# Stepwise changes to a minibinder against a VapC family toxin

The target was a bacterial VapC family toxin of a type II toxin-antitoxin system.

Target sequence: MKEYLLDTHTFLWSVSEPSKLSEKASEIIRDVSNVLYLSSASVWEIVIKHSLNRLEKTRHIEDIREFINDCIVQLQVTPLAITVADVLELSKLPYIHKDPFDRILVAQARVHDLTIITKDSSISRYKVRMVW

Starting binder sequence: TVEELLLELSALLNTIADKLEELEKNTDDPRIKKIISDIIKIVFYALSIVRKALHEVFRERRRRRRGRRGRRRRGRRRRRRR

In silico complex, binder last:
Amino acid sequence: MKEYLLDTHTFLWSVSEPSKLSEKASEIIRDVSNVLYLSSASVWEIVIKHSLNRLEKTRHIEDIREFINDCIVQLQVTPLAITVADVLELSKLPYIHKDPFDRILVAQARVHDLTIITKDSSISRYKVRMVW
Amino acid sequence: TVEELLLELSALLNTIADKLEELEKNTDDPRIKKIISDIIKIVFYALSIVRKALHEVFRERRRRRRGRRGRRRRGRRRRRRR
């Protein structure tokens, strides 16, 4: 049994467009012995993008809460709340890039000893395990 | 055991997913690719249900180790009342 943290795009692709996953990411997500986490930060990012009408085709989704909850159930991910300890870990991260959602995912992965499933190669510049 | 059967089921579902991904890669028509992608989503959902079931089996195994003797005593009590 291994534990993985999905980044925001990986979570959405797993639910709606699994063919966009790499072979390795797909294999990990399909392995029923693995535990898959979804951070509250990723949920927050989705809610913000929806509120800003960033996805034109999705602006007709009337209930983003129901959509996100359905995705969580469909993929059977374990929600991972953001703790003070998670946030304090940010103080140990270099400022490699400014995306606050990516930075908190890295912090949580370090605190909880998780491997991040992400296509974003900029994550590899942190001292954190990642896979794609 | 139930655990072994669930793991076997997951292996079969993963074989189906592998073939669907191969088919999707070898199909040029975007409409057919969409249909295959929709089927792959269904297989992912089935695998997630198997994951949930496997977790429940582990939870039940823990409970059984702690509580087996209570059921045996209850059975004897009914027989004595007759």

All structures and outcomes reported here were predicted by computation, and none was measured.

## 1. Lysine in place of Ala11

The first step put lysine in place of Ala11, a residue of the binder's first helix with no lasting target contact. The change was predicted to be neutral and was not kept. The lysine also stayed clear of the target.

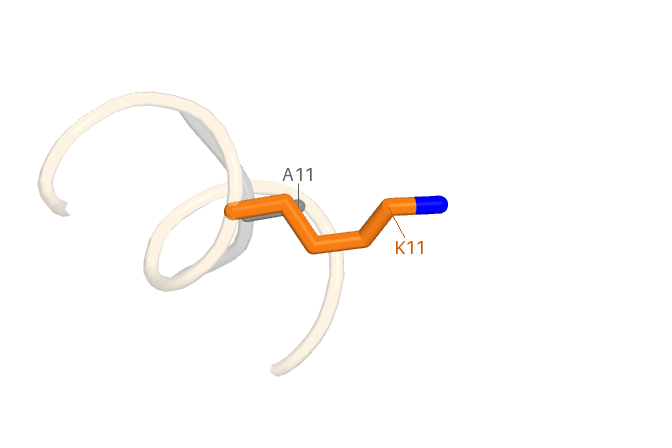
Lysine (orange) in place of Ala11 (gray), with no target residue (blue in other close-ups) near enough to draw. These views use one predicted model apiece and draw its polar contacts as dashes; the description keeps to bonds found in a majority of the models.

## 2. Valine in place of Lys41 and Arg51

In the second helix, valines replaced Lys41, which lay against target Ser16 and Pro18, and Arg51, which hydrogen-bonded to the backbone of target Ile29, Asp31 and Asn34. Predicted binding was weaker, and the pair was dropped. The binder could not be placed reliably. Valine's side chain cannot form hydrogen bonds, a plausible cause, although neither change was isolated.

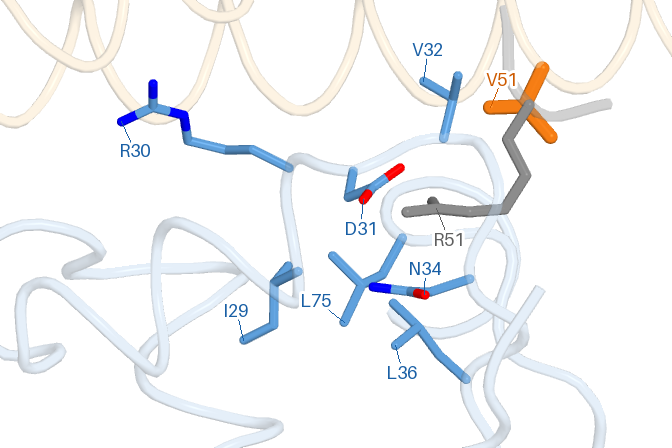
Valine in place of Arg51, overlaid on the earlier pose near target Ile29, Asp31 and Asn34.

## 3. Glycine in place of Ser48, glutamine in place of Arg71

Glycine replaced Ser48, which bonded to the backbone of target Gln74 and touched Leu75 and Gln76, and glutamine replaced the noncontacting Arg71. The pair was predicted to be beneficial and became the running best. Gly48 only grazed those residues and Gln71 made no contact, but binder Arg51 now reached target Gln76. Removing the serine side chain may have let the helix settle closer, though Gln71 could have contributed.

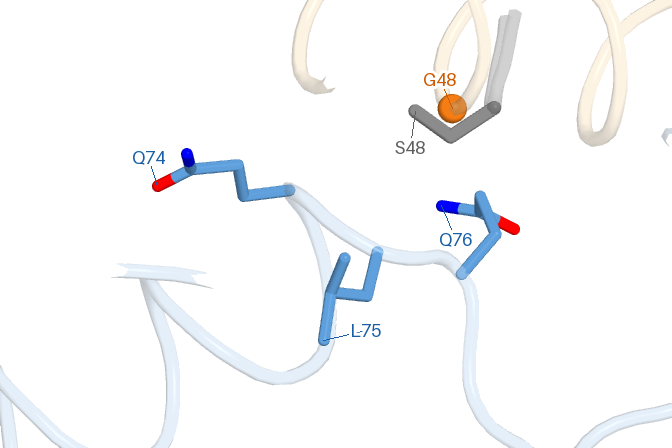
Glycine in place of Ser48, beside target Gln74, Leu75 and Gln76.

## 4. Asparagine in place of Arg51

Asparagine replaced Arg51, which now bonded to the backbone of target Ile29, Asp31 and Leu75. The change was predicted to be strongly deleterious, and no dependable binding arrangement emerged. Asparagine was probably too short to reach the backbone groups that arginine had bridged.

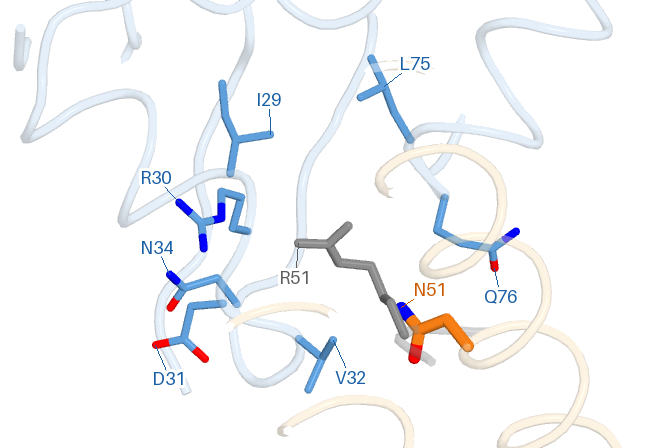
Asparagine in place of Arg51, with target Ile29, Asp31 and Leu75.

## 5. Glycine in place of Ser10, serine in place of Arg65

Ser10, which rested on target Val32, became glycine, and Arg65, outside the interface, became serine. Predicted binding weakened. Gly10 scarcely reached Val32, Ser65 made no contact, and binder Phe44 lost target Leu21 and Ile29. Glycine may have loosened the first helix, but it was not tested alone.

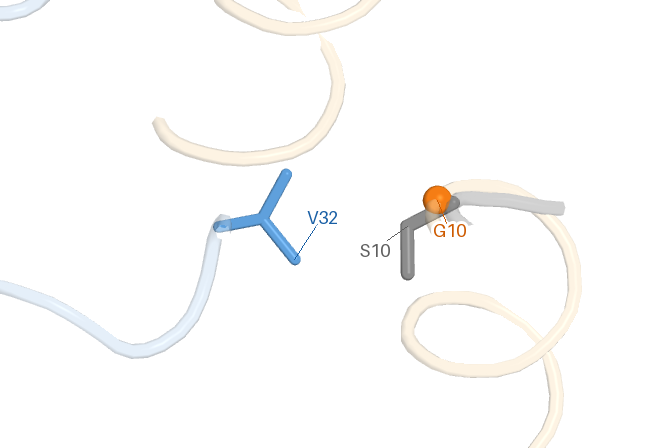
Glycine in place of Ser10, near target Val32.

## 6. Histidine in place of Glu21, glutamine in place of Gly48

Histidine replaced Glu21, which hydrogen-bonded to target Ser26 and formed a salt bridge with Arg30; glutamine replaced Gly48, which skimmed target Gln74 to Gln76. The combination was predicted to be deleterious. His21 only brushed Ser26, and binder Asn14 stopped resting against Arg30. Gln48 bonded to the backbone of target Ile29, yet its bulk may have suited this position poorly, consistent with step 3. Either change could have been responsible.

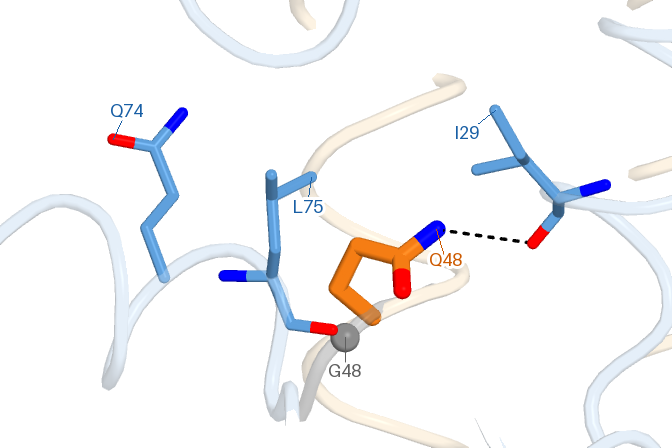
Glutamine in place of Gly48, with target Ile29, Gln74 and Leu75.

## 7. Lysine in place of Tyr45

Lysine replaced Tyr45, which leaned on target Gln74. The predicted effect was neutral, leaving the running best unchanged. Lysine kept the contact, suggesting that it did not require an aromatic ring.

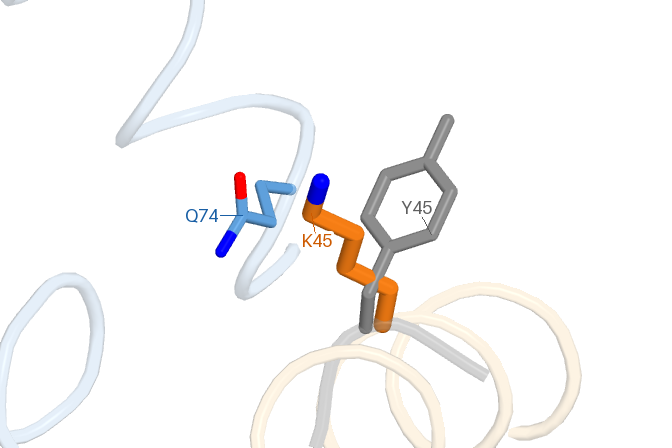
Lysine in place of Tyr45, beside target Gln74.

## 8. Phenylalanine in place of Ile40, glutamate in place of Lys41

Ile40, which touched target Pro18, became phenylalanine, and Lys41, against target Ser16 and Pro18, became glutamate. Predicted binding was weaker. Phe40 retained Pro18, whereas Glu41 made only glancing contact with target Val15 and Ser16. Losing the lysine's packing may have mattered, here and in step 2, but neither step isolated it.

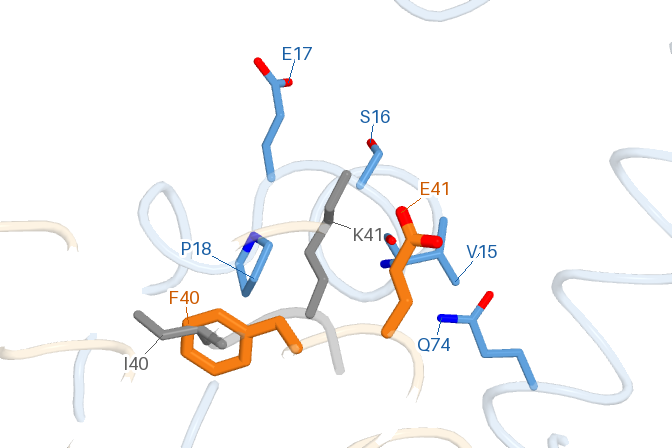
Phenylalanine in place of Ile40 and glutamate in place of Lys41, near target Val15, Ser16 and Pro18.

## 9. Alanine in place of Ile36, lysine in place of Tyr45

Alanine replaced Ile36, which had no persistent target contact, and lysine again replaced Tyr45 beside target Gln74. Predicted binding was stronger, and both changes entered the running best. Ala36 stayed off the target and Lys45 kept Gln74. Because lysine alone had been neutral, the gain pointed to Ala36 or the combination; the contacts did not explain it.

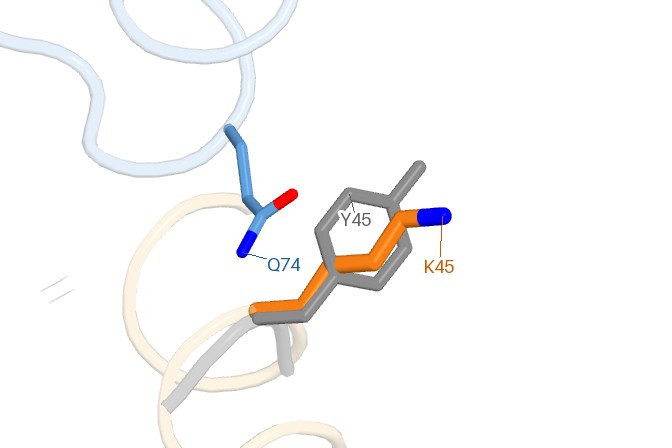
Lysine in place of Tyr45, against target Gln74.

## 10. Tyrosine in place of Asn14

Tyrosine replaced Asn14, which hydrogen-bonded to both the backbone and side chain of target Arg30. Predicted binding was far weaker. Tyr14 touched Arg30 without those bonds, the binder shifted, and its Ala17 and Glu21 lost Arg30. The ring probably did not fit, and new contacts with target Ser33 and Asn34 did not compensate.

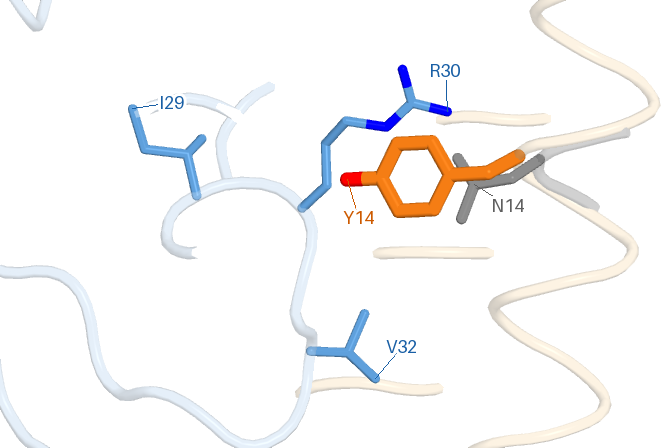
Tyrosine in place of Asn14 near target Ile29, Arg30 and Val32, with the old binder overlaid on the new pose.

## 11. Valine in place of Leu7

Leu7, which lightly touched target Val32, was shortened to valine. This was predicted to be deleterious. Val7 lost that contact, binder Ala17 left target Arg30, and binder Glu21 lost its bond to target Ser26. Leucine may have helped seat the first helix, and valine also favors helices less.

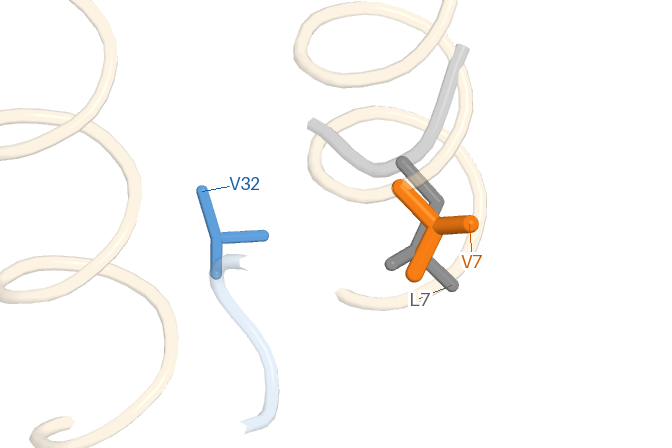
Valine in place of Leu7, near target Val32.

## 12. Aspartate in place of Ala17

Aspartate replaced Ala17, which sat against target Arg30. The change was predicted to be strongly deleterious. Asp17 formed a salt bridge with Arg30, but binder Glu21 lost its own, and the backbone of binder Asn14 lost its bond to that arginine. The added carboxylate apparently competed with existing partners.

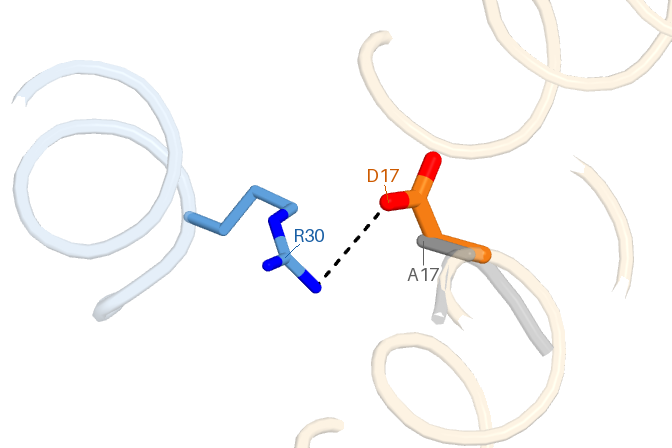
Aspartate in place of Ala17, beside target Arg30.

## 13. Arginine in place of Lys25, leucine in place of Phe44

Arginine replaced Lys25, the salt-bridge partner of target Glu23, and leucine replaced Phe44, which covered target Pro18, Leu21, Ile29 and Arg30. The pair was predicted to be neutral and was not kept. Arg25 lost the bridge, Leu44 retained Pro18 and Arg30, and binder Lys41 gained a bond to the backbone of target Ser16. The lost contacts were perhaps dispensable, or offset by this bond.

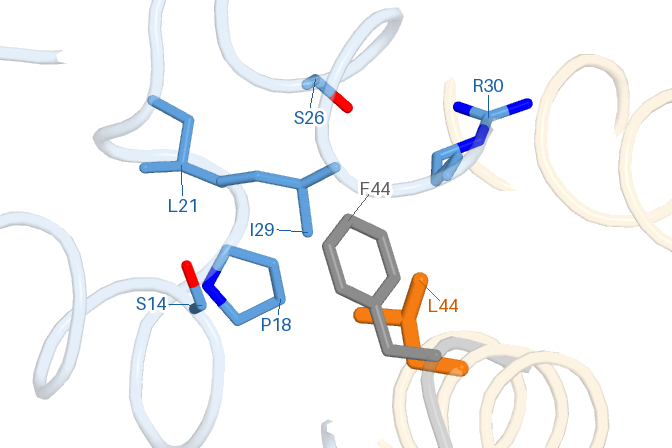
Leucine in place of Phe44, with target Pro18, Leu21, Ile29 and Arg30.

## 14. Phenylalanine in place of Leu47

Leu47, lying across target Arg30 and Val32, became phenylalanine. Predicted binding was about the same, so leucine stayed. The ring kept both partners, and binder Leu54 reached target Ser33, while the first helix lost some contacts with target Ser26 and Arg30. Gains and losses may have balanced.

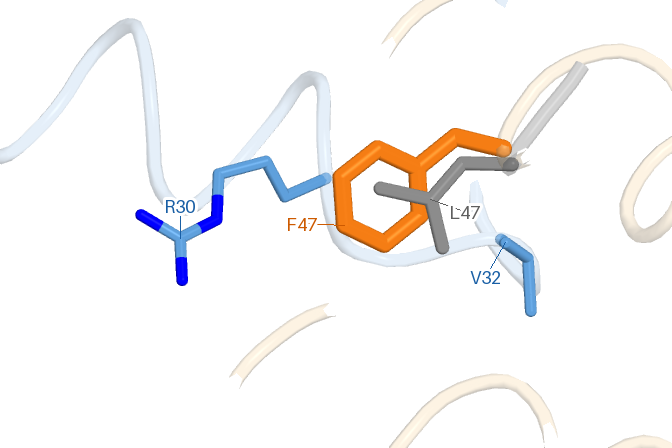
Phenylalanine in place of Leu47, beside target Arg30 and Val32.

## 15. Leucine in place of Lys52

Leucine replaced Lys52, which lay along target Gln76. Predicted binding fell sharply. Leu52 still touched Gln76, although binder Phe58 lost target Met1. This polar neighborhood may favor a charged side chain, but the contacts hardly explained so large an effect.

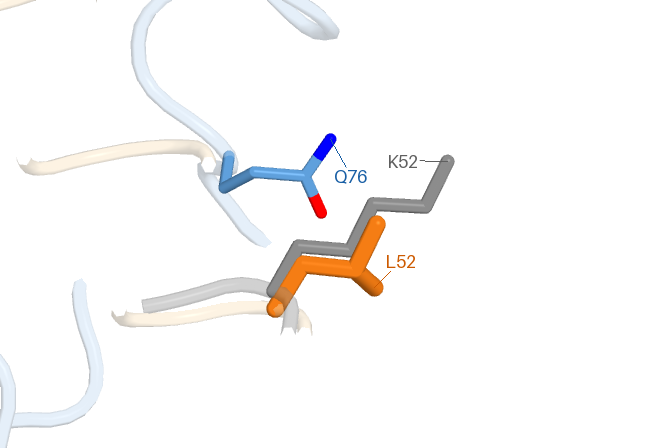
Leucine in place of Lys52, beside target Gln76.

## 16. Threonine in place of Lys45, lysine in place of Arg51

Threonine replaced Lys45, next to target Gln74, and lysine replaced Arg51, which bonded to the backbone of target Ile29, Asp31, Asn34 and Leu75. Together they were predicted to be strongly deleterious. Thr45 added a bond to Gln74, but Lys51 bonded only to Asn34, and binder Leu47 and Val50 lost target Val32. Although not isolated, the result fitted steps 2 and 4: position 51 seemed to need arginine's branched hydrogen-bonding group as well as its charge.

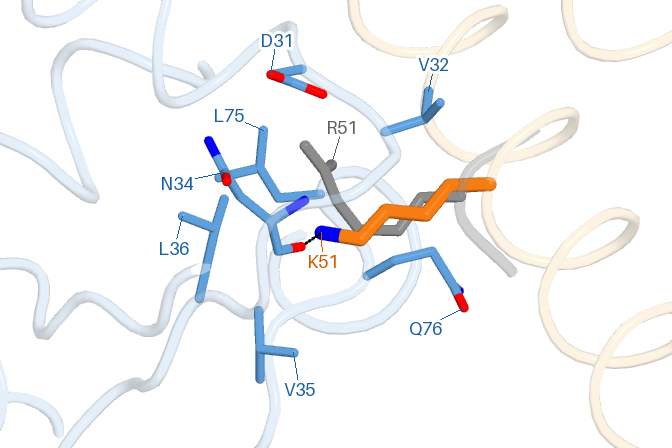
Lysine in place of Arg51, with target Asp31, Val32, Asn34 and Leu75.

## 17. Phenylalanine in place of Glu21

Phenylalanine replaced Glu21, the polar partner of target Ser26 and Arg30. The change was predicted to be beneficial and joined the running best. The ring gave up those bonds and settled on target Pro18 and Ser19. Aromatic rings fit well against proline, and this packing probably outweighed the salt bridge. Histidine in step 6 had not made these contacts.

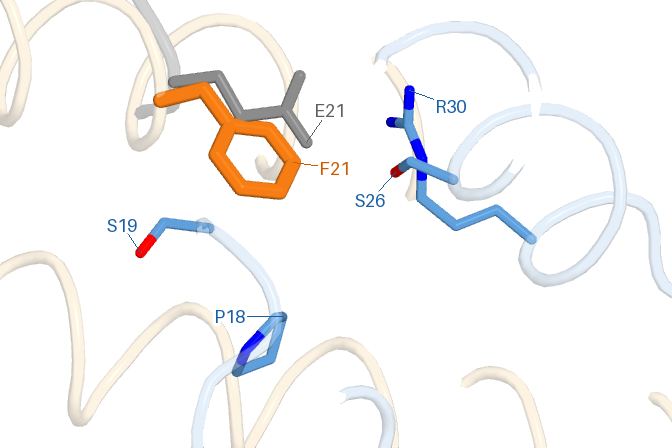
Phenylalanine in place of Glu21, with target Pro18, Ser19, Ser26 and Arg30.

## 18. Histidine in place of Ser37, leucine in place of Lys52

Histidine replaced the noncontacting Ser37, and leucine again replaced Lys52 beside target Gln76. Predicted binding was weaker, and the pair was discarded. His37 bonded to the backbone of target Ser16, and Leu52 kept Gln76. Given step 15, leucine was the likelier liability; the effect of histidine remained unresolved.

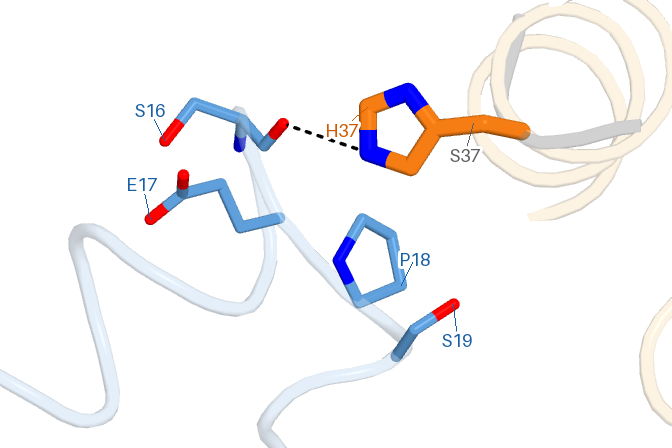
Histidine in place of Ser37, near target Ser16 and Pro18.

## The final design and what the predictions favored

The best design came from step 17, with predicted binding far stronger than at the start and a confidently modelled interface. It carried Phe21, Ala36, Lys45, Gly48 and Gln71.

Final binder sequence: TVEELLLELSALLNTIADKLFELEKNTDDPRIKKIASDIIKIVFKALGIVRKALHEVFRERRRRRRGRRGQRRRGRRRRRRR

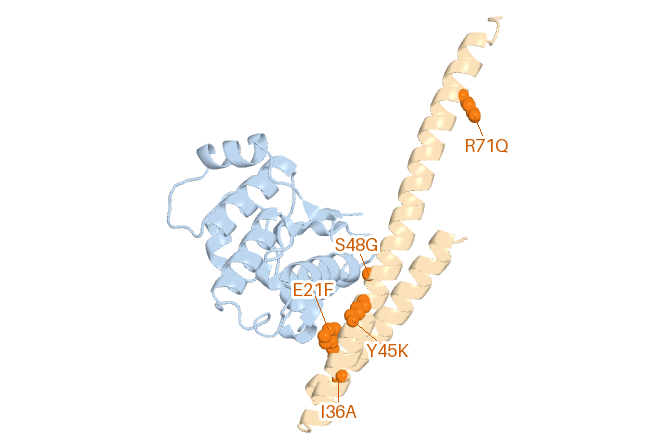
The final complex, with the target pale blue, the binder pale orange and changed side chains as orange spheres.

The predictions favored a binder anchored by Arg51, bonding to the target backbone around Ile29 to Asn34 and at Leu75, and by Asn14, holding target Arg30 alongside a small Ala17 and an acidic Asp18. Nonpolar packing surrounded these anchors. Binder Leu47, Val50 and Leu54 covered target Val32, while an aromatic Phe21 joined binder Ile40, Lys41 and Phe44 around target Pro18. Leucine at binder position 7 and lysine at 52 were preferred, as was glycine at 48, though only in paired changes. Positions 44 and 47 tolerated the other hydrophobic residues tried, and 45 accepted tyrosine or lysine.

The predictions argued against replacing binder Arg51, even with lysine, and against a bulky ring at 14, an acid at 17, valine at 7 or leucine at 52. They also disfavored variants that gained a hydrogen bond or salt bridge while disturbing the existing anchors.